User: How can a small protein grip a surface that mixes greasy side chains with charged ones? The target is an OmpH family outer membrane protein from Bacteroidota, and the binder has 68 residues.

Target: MKKSIIISLCIAFSFSLFAQTNDVPKFGHINKQDVFSLMPEADAAMKELEALLLNYKVESKKLEEEFTKKQQDYVANQATLDAAIKKYRETELQRLYASIEEFSKNADEALKKRQSELLAPIEAKINDAIKTIGDENGFIYIFDVTTPGTFAYMSTKSVDILPLVKQKLNLK

Starting binder: MISFEEARKNYKKEYFSGDFKKLQVFLLVPSDILERLADELEKEAEENNDEDIKRVVKLLRKILKIRK

Predicted complex (target, then binder):
């Protein structure tokens, strides 16, 4: 009788302890590009980058027009120039062409840099929202599914947290 | 200058890289080429019910709207 009561109590205690700690693991997923595309900051970033690109295109066009004009003038007049002047004019065209290439490189690098500066705080805001949602809702993992083929399988039991992220960031 | 054929060939790599820097690549595409690409991809997305391609179309349309 006493041995049976002790065994039953141990089993009951074990079930109670197991039940208290045995929550179903919670997994979520998010398409971070979907979040990004809804953010006003992303729209503002795209507008700034487009304006910067247009400014570079205007300047590049000016340089290209200068090159074209000087090249056309050289072709039109080269038959009347002595060898020293021809060489000077050809060198001038080569330097101007090199300047166009250097400007293009510098503009590309500046555009990439500005894009990184504008997008980094946006990505941080998305990541912080995901972290907060994960902590508040008891998620073990929240996976980024932006890139297709990252997962061989994801069941419908995985929670799409997009509605929670939209609410947290006051989107839409 | 990016041709339509290059844009059509490479858009998956540029969009699905998982890198937000893909905006710069699409910003470099001329508007007439970008419009044609968006139109073709929209038809493909609807015919195949492809949500990933629909996301690409949304980005392209947004860039075109900003340019106007």
């Amino acid at each position: 009788m006493k041995k049976s009561i002790i065994i039953s109590l141990c089993i009951a205690f074990s079930f109670s302890l197991f039940a208290q700690t045995n929550d179903v693991p919670k997994f979520g997923h998010i398409n971070k590009q979907d979040v990004f595309s809804l953010m006003p900051e992303a729209d503002a970033a795209m507008k700034e980058l487009e304006a910067l690109l247009l400014n570079y295109k205007v300047e590049s066009k000016k340089l290209e027009e200068e090159f074209t004009k000087k090249q056309q003038d050289y072709v039109a007049n080269q038959a009347t120039l002595d060898a020293a002047i021809k060489k000077y004019r050809e060198t001038e065209l080569q330097r101007l062409y090199a300047s166009i290439e250097e400007f293009s490189k510098n503009a590309d690098e500046a555009l990439k840099k500005r894009q990184s500066e504008l997008l980094a705080p946006i990505e941080a805001k998305i990541n912080d929202a995901i972290k907060t949602i994960g902590d508040e809702n008891g998620f073990i993992y929240i996976f980024d599914v932006t890139t297709p083929g990252t997962f061989a399988y994801m069941s419908t039991k995985s929670v799409d947290i997009l509605p929670l992220v939209k609410q947290k960031l006051n989107l839409k | 200058m990016i041709s339509f054929e290059e844009a059509r060939k490479n858009y998956k790599k540029e969009y699905f890289s998982g890198d937000f820097k893909k905006l710069q690549v699409f910003l470099l595409v001329p508007s007439d080429i970008l419009e044609r690409l968006a139109d073709e991809l929209e038809k493909e997305a609807e015919e195949n019910n492809d949500e990933d391609i629909k996301r690409v179309v949304k980005l392209l349309r947004k860039i075109l709207k900003i340019r106007k």

Expert: It has to cover nonpolar patches while giving buried polar groups a partner. All structures and binding effects here are computed, not measured. Each trial mutates the parent sequence, the best binder so far.

User: Are Phe16→Lys and Gln24→Leu likely to make the binder stickier?

Expert: Yes, likely stickier, so both enter the parent sequence. Leu24, in helix 2, keeps glutamine's backbone hydrogen bond to target Gln115 and extends its packing from Leu111 to Lys112 and Gln115. Lys16 loses phenylalanine's hold on target Thr147 and Pro148, while binder Lys21 gains a salt bridge to Glu123. The nonpolar leucine may help, but neither mutation is isolated.

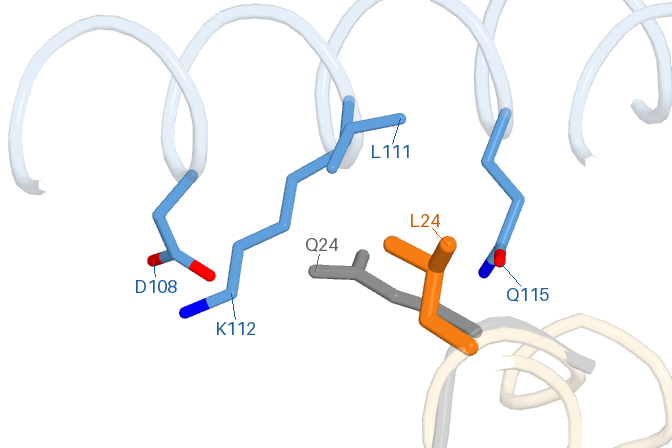
Gln24→Leu is shown near Leu111, Lys112 and Gln115, with the old side chain gray, the new orange and target residues blue. Throughout, dashed lines are the polar contacts of just the one model drawn; a bond that most other predictions lack is treated as absent in the text.

User: Would Gly18→Trp with Leu24→Ser be an upgrade?

Expert: No, a large predicted downgrade, with no reliable bound structure. Serine may forfeit leucine's packing, or tryptophan may crowd the loop beside target Thr146 to Pro148.

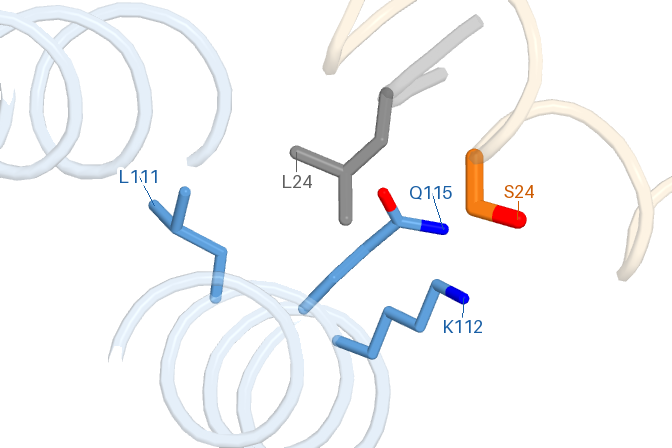
Leu24→Ser appears with target Leu111, Lys112 and Gln115.

User: What happens with Tyr15→Met, Lys21→Val and Leu23→Val?

Expert: Predicted binding weakens. Met15 only grazes target Pro148, where tyrosine rests. Val21, in the loop, trades target Gln115, Leu119 and the Glu123 salt bridge for Gln33, and the shorter Val23 misses Leu119.

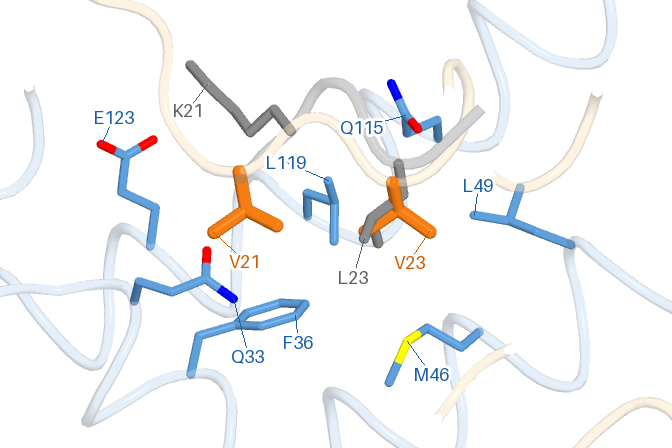
Leu23→Val and Lys21→Val appear with target Phe36, Leu119 and Glu123.

User: What's Lys62→Tyr likely to do?

Expert: Likely diminish binding sharply. This helix 4 lysine forms a salt bridge with target Asp43 and hydrogen-bonds to Ser37's backbone. Tyrosine adds packing and a hydrogen bond to Asp43, but apparently cannot replace the charged amine.

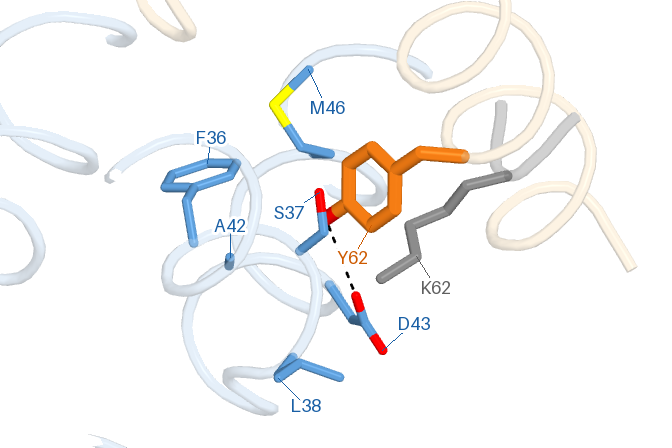
Lys62→Tyr appears with target Phe36, Ser37, Asp43 and Met46.

User: What consequence does Leu28→Lys have?

Expert: Modelled binding becomes stronger, and Lys28 joins the parent sequence. At the end of helix 2, lysine still packs against target Leu53 and adds a salt bridge to Asp108. Its hydrocarbon stem and charged tip seem to suit both neighbors.

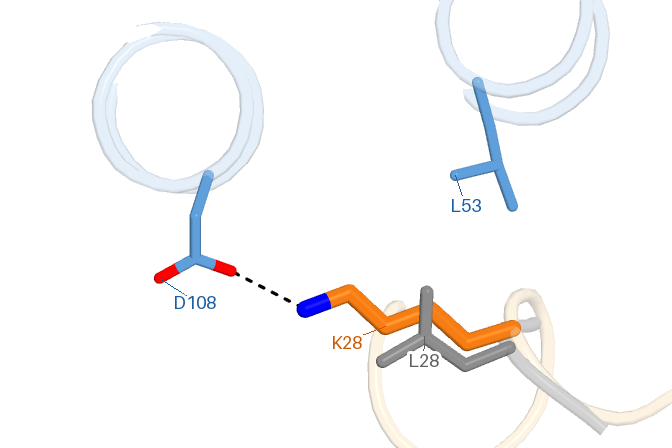
Leu28→Lys appears with target Leu53 and Asp108.

User: Is the variant with Leu23→Met and Lys68→Gln worse than its parent?

Expert: No, it is predicted to be about equivalent, so the parent stays. Methionine covers target Phe36, Met46 and Leu119 as leucine does, though a backbone hydrogen bond to Gln115 goes. Neither residue at the binder's tip makes lasting contact.

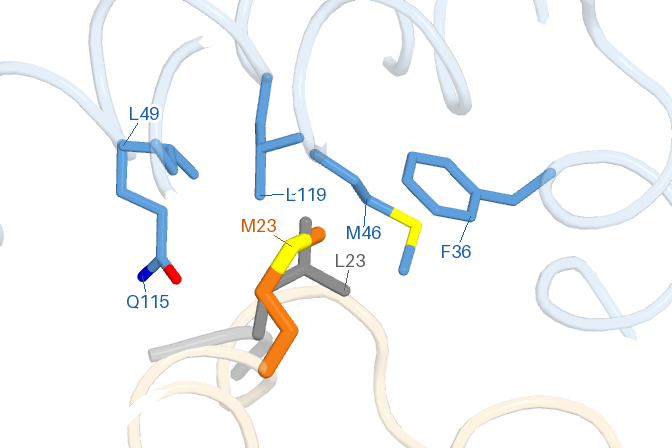
Leu23→Met appears with target Phe36, Met46 and Leu119.

User: Are Phe20→Leu, Lys21→Ser and Leu23→Met likely to make it stickier?

Expert: No, likely less sticky. The smaller Leu20 keeps target Gln33 and Phe36 but loses Lys32 and Glu123. Ser21 retains only its backbone bond to Gln115. Since Met23 appears tolerated, these loop mutations are the likelier causes.

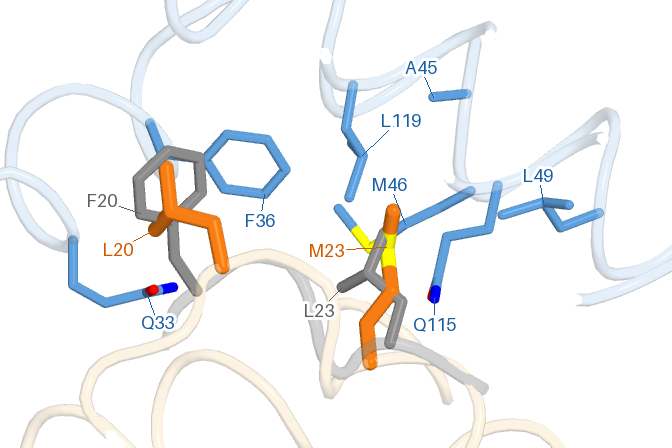
Leu23→Met and Phe20→Leu appear with target Gln33, Phe36 and Met46.

User: Suppose someone swaps in Ser17→Asn, Lys21→Ser and Arg67→Gln. Is that an upgrade?

Expert: No, a predicted downgrade. Asn17 preserves the backbone bond to target Thr147, but two salt bridges disappear: binder Lys21 to Glu123 and binder Arg67 to Glu50. Leaving those acids unpaired is a plausible cost.

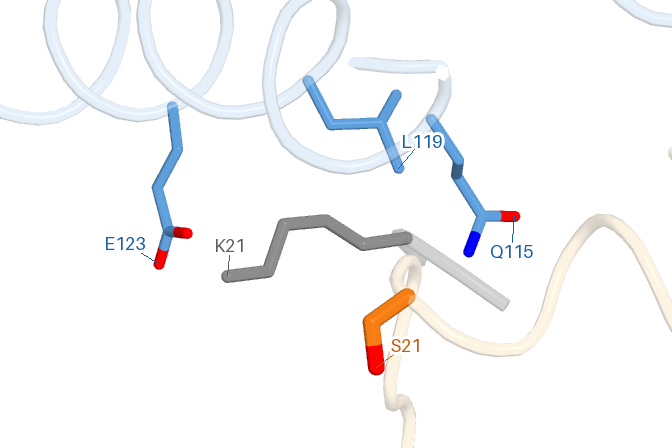
Lys21→Ser appears with target Gln115, Leu119 and Glu123.

User: What happens if we go with Lys28→Arg, Asp52→Arg and Lys62→Tyr?

Expert: Computed binding gets much weaker. Arg28 keeps lysine's contacts, and Arg52 adds a hydrogen bond to target Pro148's backbone. Tyr62 again lacks the Asp43 salt bridge and, given its effect alone, could explain the drop.

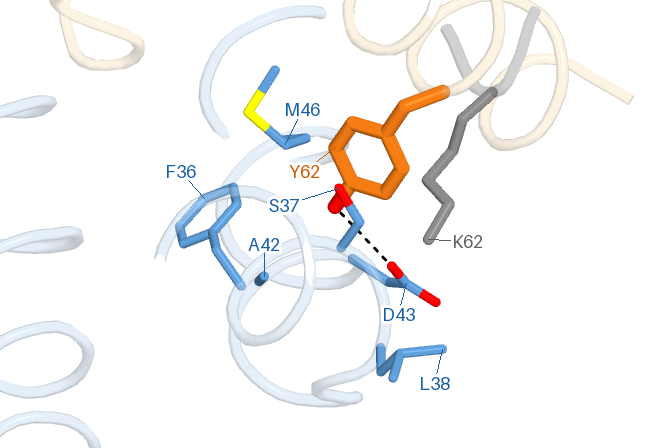
Lys62→Tyr appears with target Ser37, Asp43 and Met46.

User: What are Lys21→Ser, Val29→Ala and Asp52→Gln likely to do?

Expert: Likely diminish binding greatly. Ser21 gives up target Leu119 and Glu123, while Gln52 stays against Pro148 and position 29 has no stable partner either way. The contacts don't explain why this exceeds the earlier losses with Ser21.

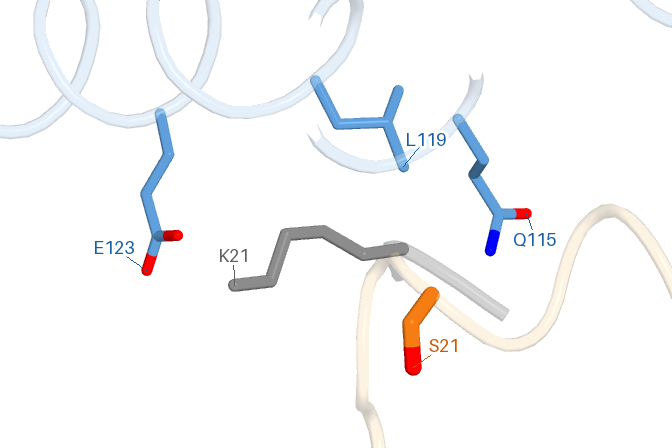
Lys21→Ser appears beside target Leu119 and Glu123.

User: What consequence do Lys21→Gly, Leu23→Phe and Leu59→Phe have?

Expert: Predicted binding becomes weaker. Phe23 additionally reaches target Leu49, and Phe59 sits more firmly on Met46, but glycine has no side chain for Leu119 or Glu123. The extra aromatic packing may not compensate, or may itself fit poorly.

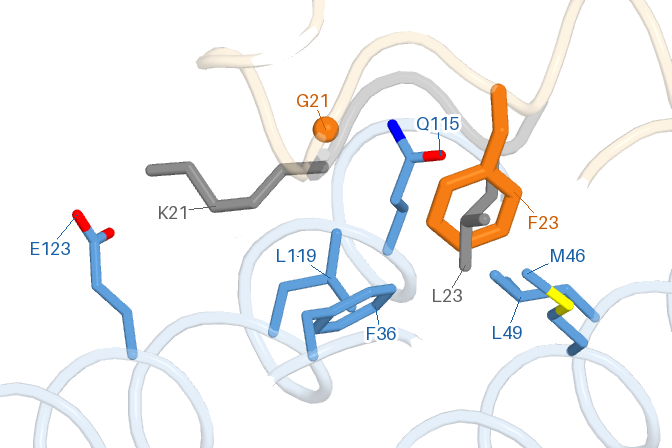
Leu23→Phe and Lys21→Gly appear with target Leu49, Leu119 and Glu123.

User: Is the variant with Tyr15→Glu, Phe20→Leu and Ile66→Phe worse?

Expert: Yes, far worse in the predictions. Glu15 slips off target Pro148, Leu20 loses Lys32 and Gln33, and Phe66 adds contact with Asp43. Binder Ser17 and Lys21 also lose backbone hydrogen bonds, suggesting a loosened loop.

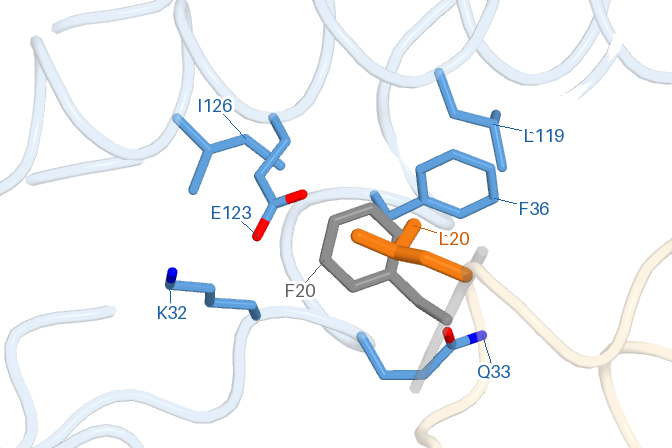
Phe20→Leu appears with target Lys32, Gln33 and Phe36.

User: Are Leu27→Ile, Asp52→Glu and Arg55→Tyr likely to make it stickier?

Expert: No, likely far less sticky, and no dependable complex emerges. In the parent, Leu27 rests on target Leu49, Asp52 on Pro148, and Arg55 pairs with Asp34. Removing that positive charge is the most drastic change, but its role is unproven.

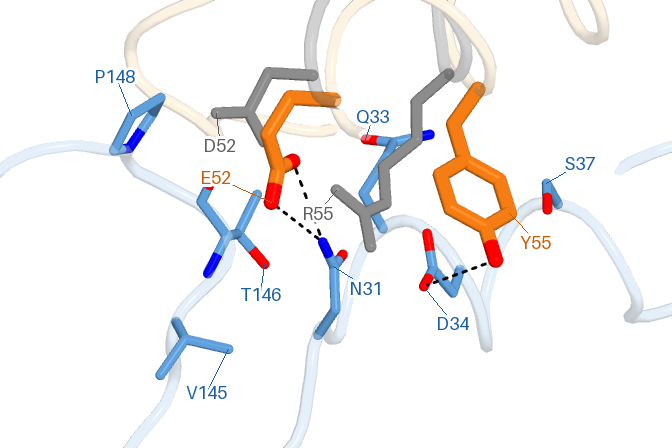
Arg55→Tyr and Asp52→Glu appear with target Asn31, Asp34 and Pro148.

User: Would Leu23→Met alone be an upgrade?

Expert: No, more of a wash in the predictions, and leucine stays. Both cover target Phe36, Met46 and Leu119, so this patch seems to accept either flexible hydrophobic side chain.

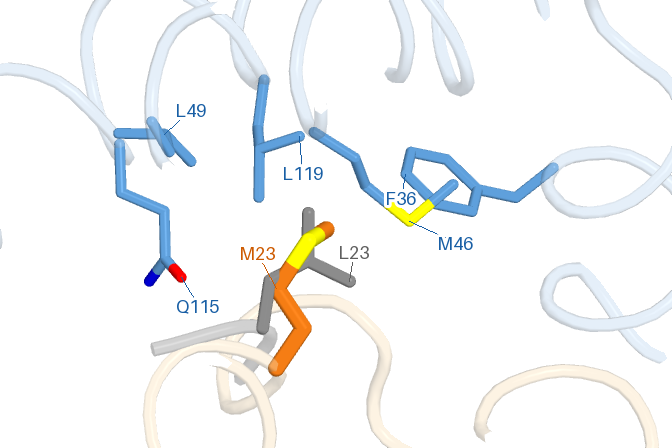
Leu23→Met appears beside target Phe36, Met46 and Leu119.

User: What happens with just Asp52→Gln?

Expert: Predicted binding is roughly unchanged, so the parent stands. Either side chain lies against target Pro148, suggesting that the negative charge in this part of helix 4 matters little.

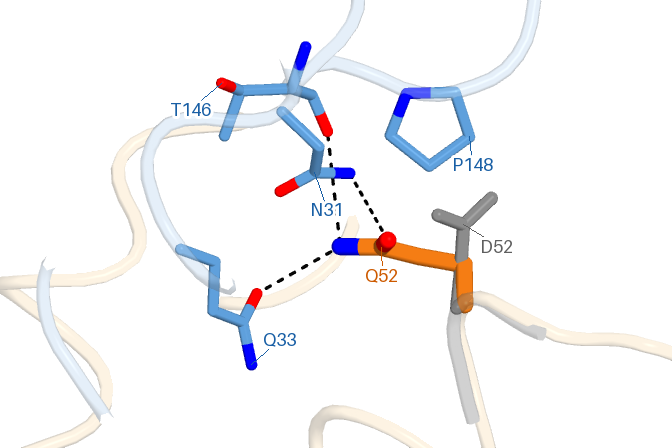
Asp52→Gln appears with target Asn31, Thr146 and Pro148.

User: What are Arg8→Tyr, Ser17→Asn and Asp52→Gln likely to do?

Expert: Likely enhance binding, and all three enter the parent sequence. Position 8, in helix 1, stays clear of the interface, Asn17 keeps the backbone bond to target Thr147, and Gln52 keeps Pro148. These unchanged contacts don't explain the gain.

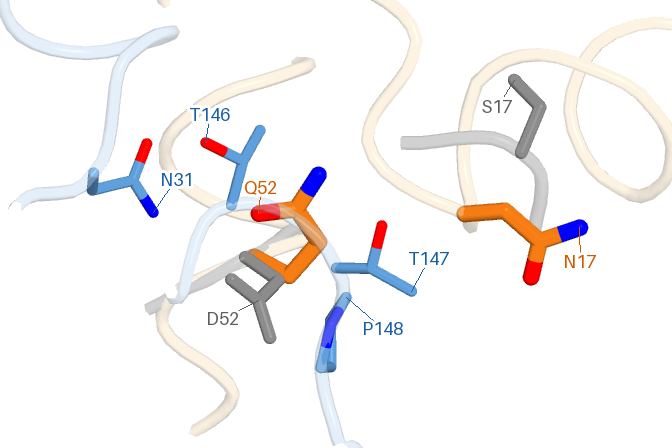
Asp52→Gln and Ser17→Asn appear with target Thr147 and Pro148.

User: What consequence does Ile63→Trp have?

Expert: Modelled binding becomes weaker. Tryptophan retains isoleucine's contact with target Met46 and adds packing and a hydrogen bond with Glu50. The contacts offer no reason, though the bulky ring may strain the fit of helix 4.

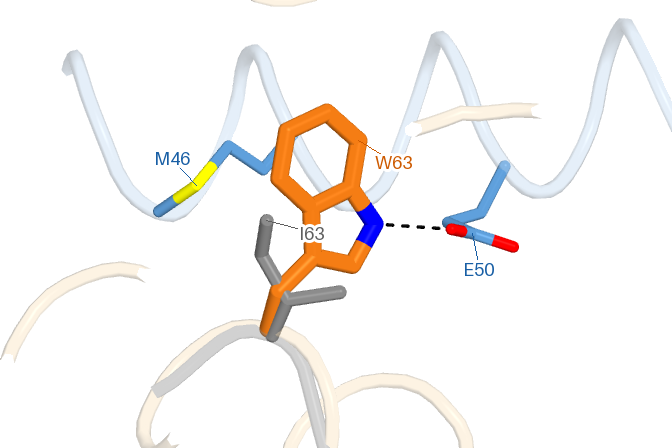
Ile63→Trp appears with target Met46 and Glu50.

User: Is the variant with Leu23→Asn, Leu59→Arg and Lys62→His worse?

Expert: Yes, it is expected to bind far worse. Polar Asn23 hardly reaches target Phe36 and Met46, Arg59 leaves Met46 for Gln33, and His62 keeps only a hydrogen bond to Asp43. Uncovering the hydrophobic patch and losing the salt bridge probably both contribute.

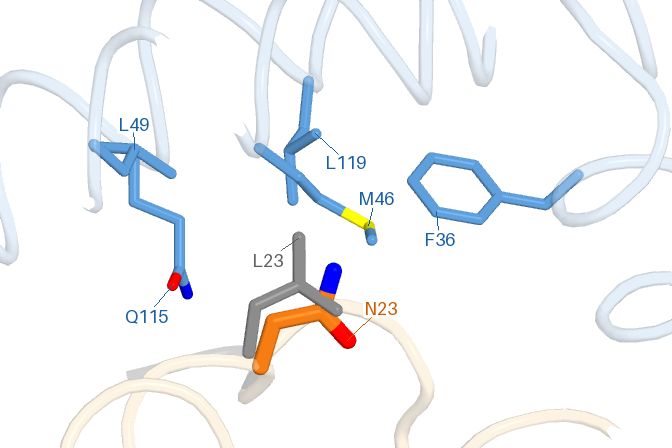
Leu23→Asn appears with target Phe36, Met46 and Leu119.

User: Which design is best overall?

Expert: The one carrying Arg8→Tyr, Phe16→Lys, Ser17→Asn, Gln24→Leu, Leu28→Lys and Asp52→Gln. It is predicted to bind far better than the start, with a confidently modelled interface.

Final binder: MISFEEAYKNYKKEYKNGDFKKLLVFLKVPSDILERLADELEKEAEENNDEQIKRVVKLLRKILKIRK

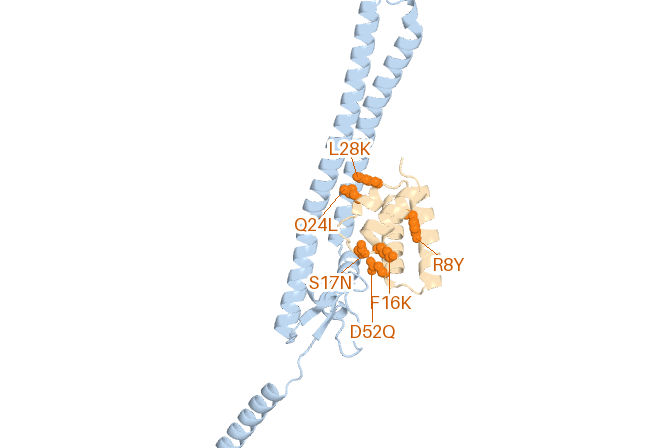
The final complex shows the target pale blue, the binder pale orange and the side chains that differ from the start as orange spheres.

User: What does this target want from a binder?

Expert: The predictions favor a hydrophobic center bordered by positive charges. Binder Phe20 and leucine or methionine at 23 cover target Phe36, while Leu24 meets Leu111, Leu27 meets Leu49, and Leu59, Ile63 and Ile66 surround Met46.

Among the charges, single mutations support binder Lys62 for target Asp43 and Lys28 for Asp108. Combined mutations suggest keeping Lys21 for Glu123, Arg55 for Asp34 and Arg67 for Glu50.

The predictions argue against removing those charges, putting small or polar residues in the center, or adding bulky rings at 62 and 63, where extra contact comes with weaker modelled binding.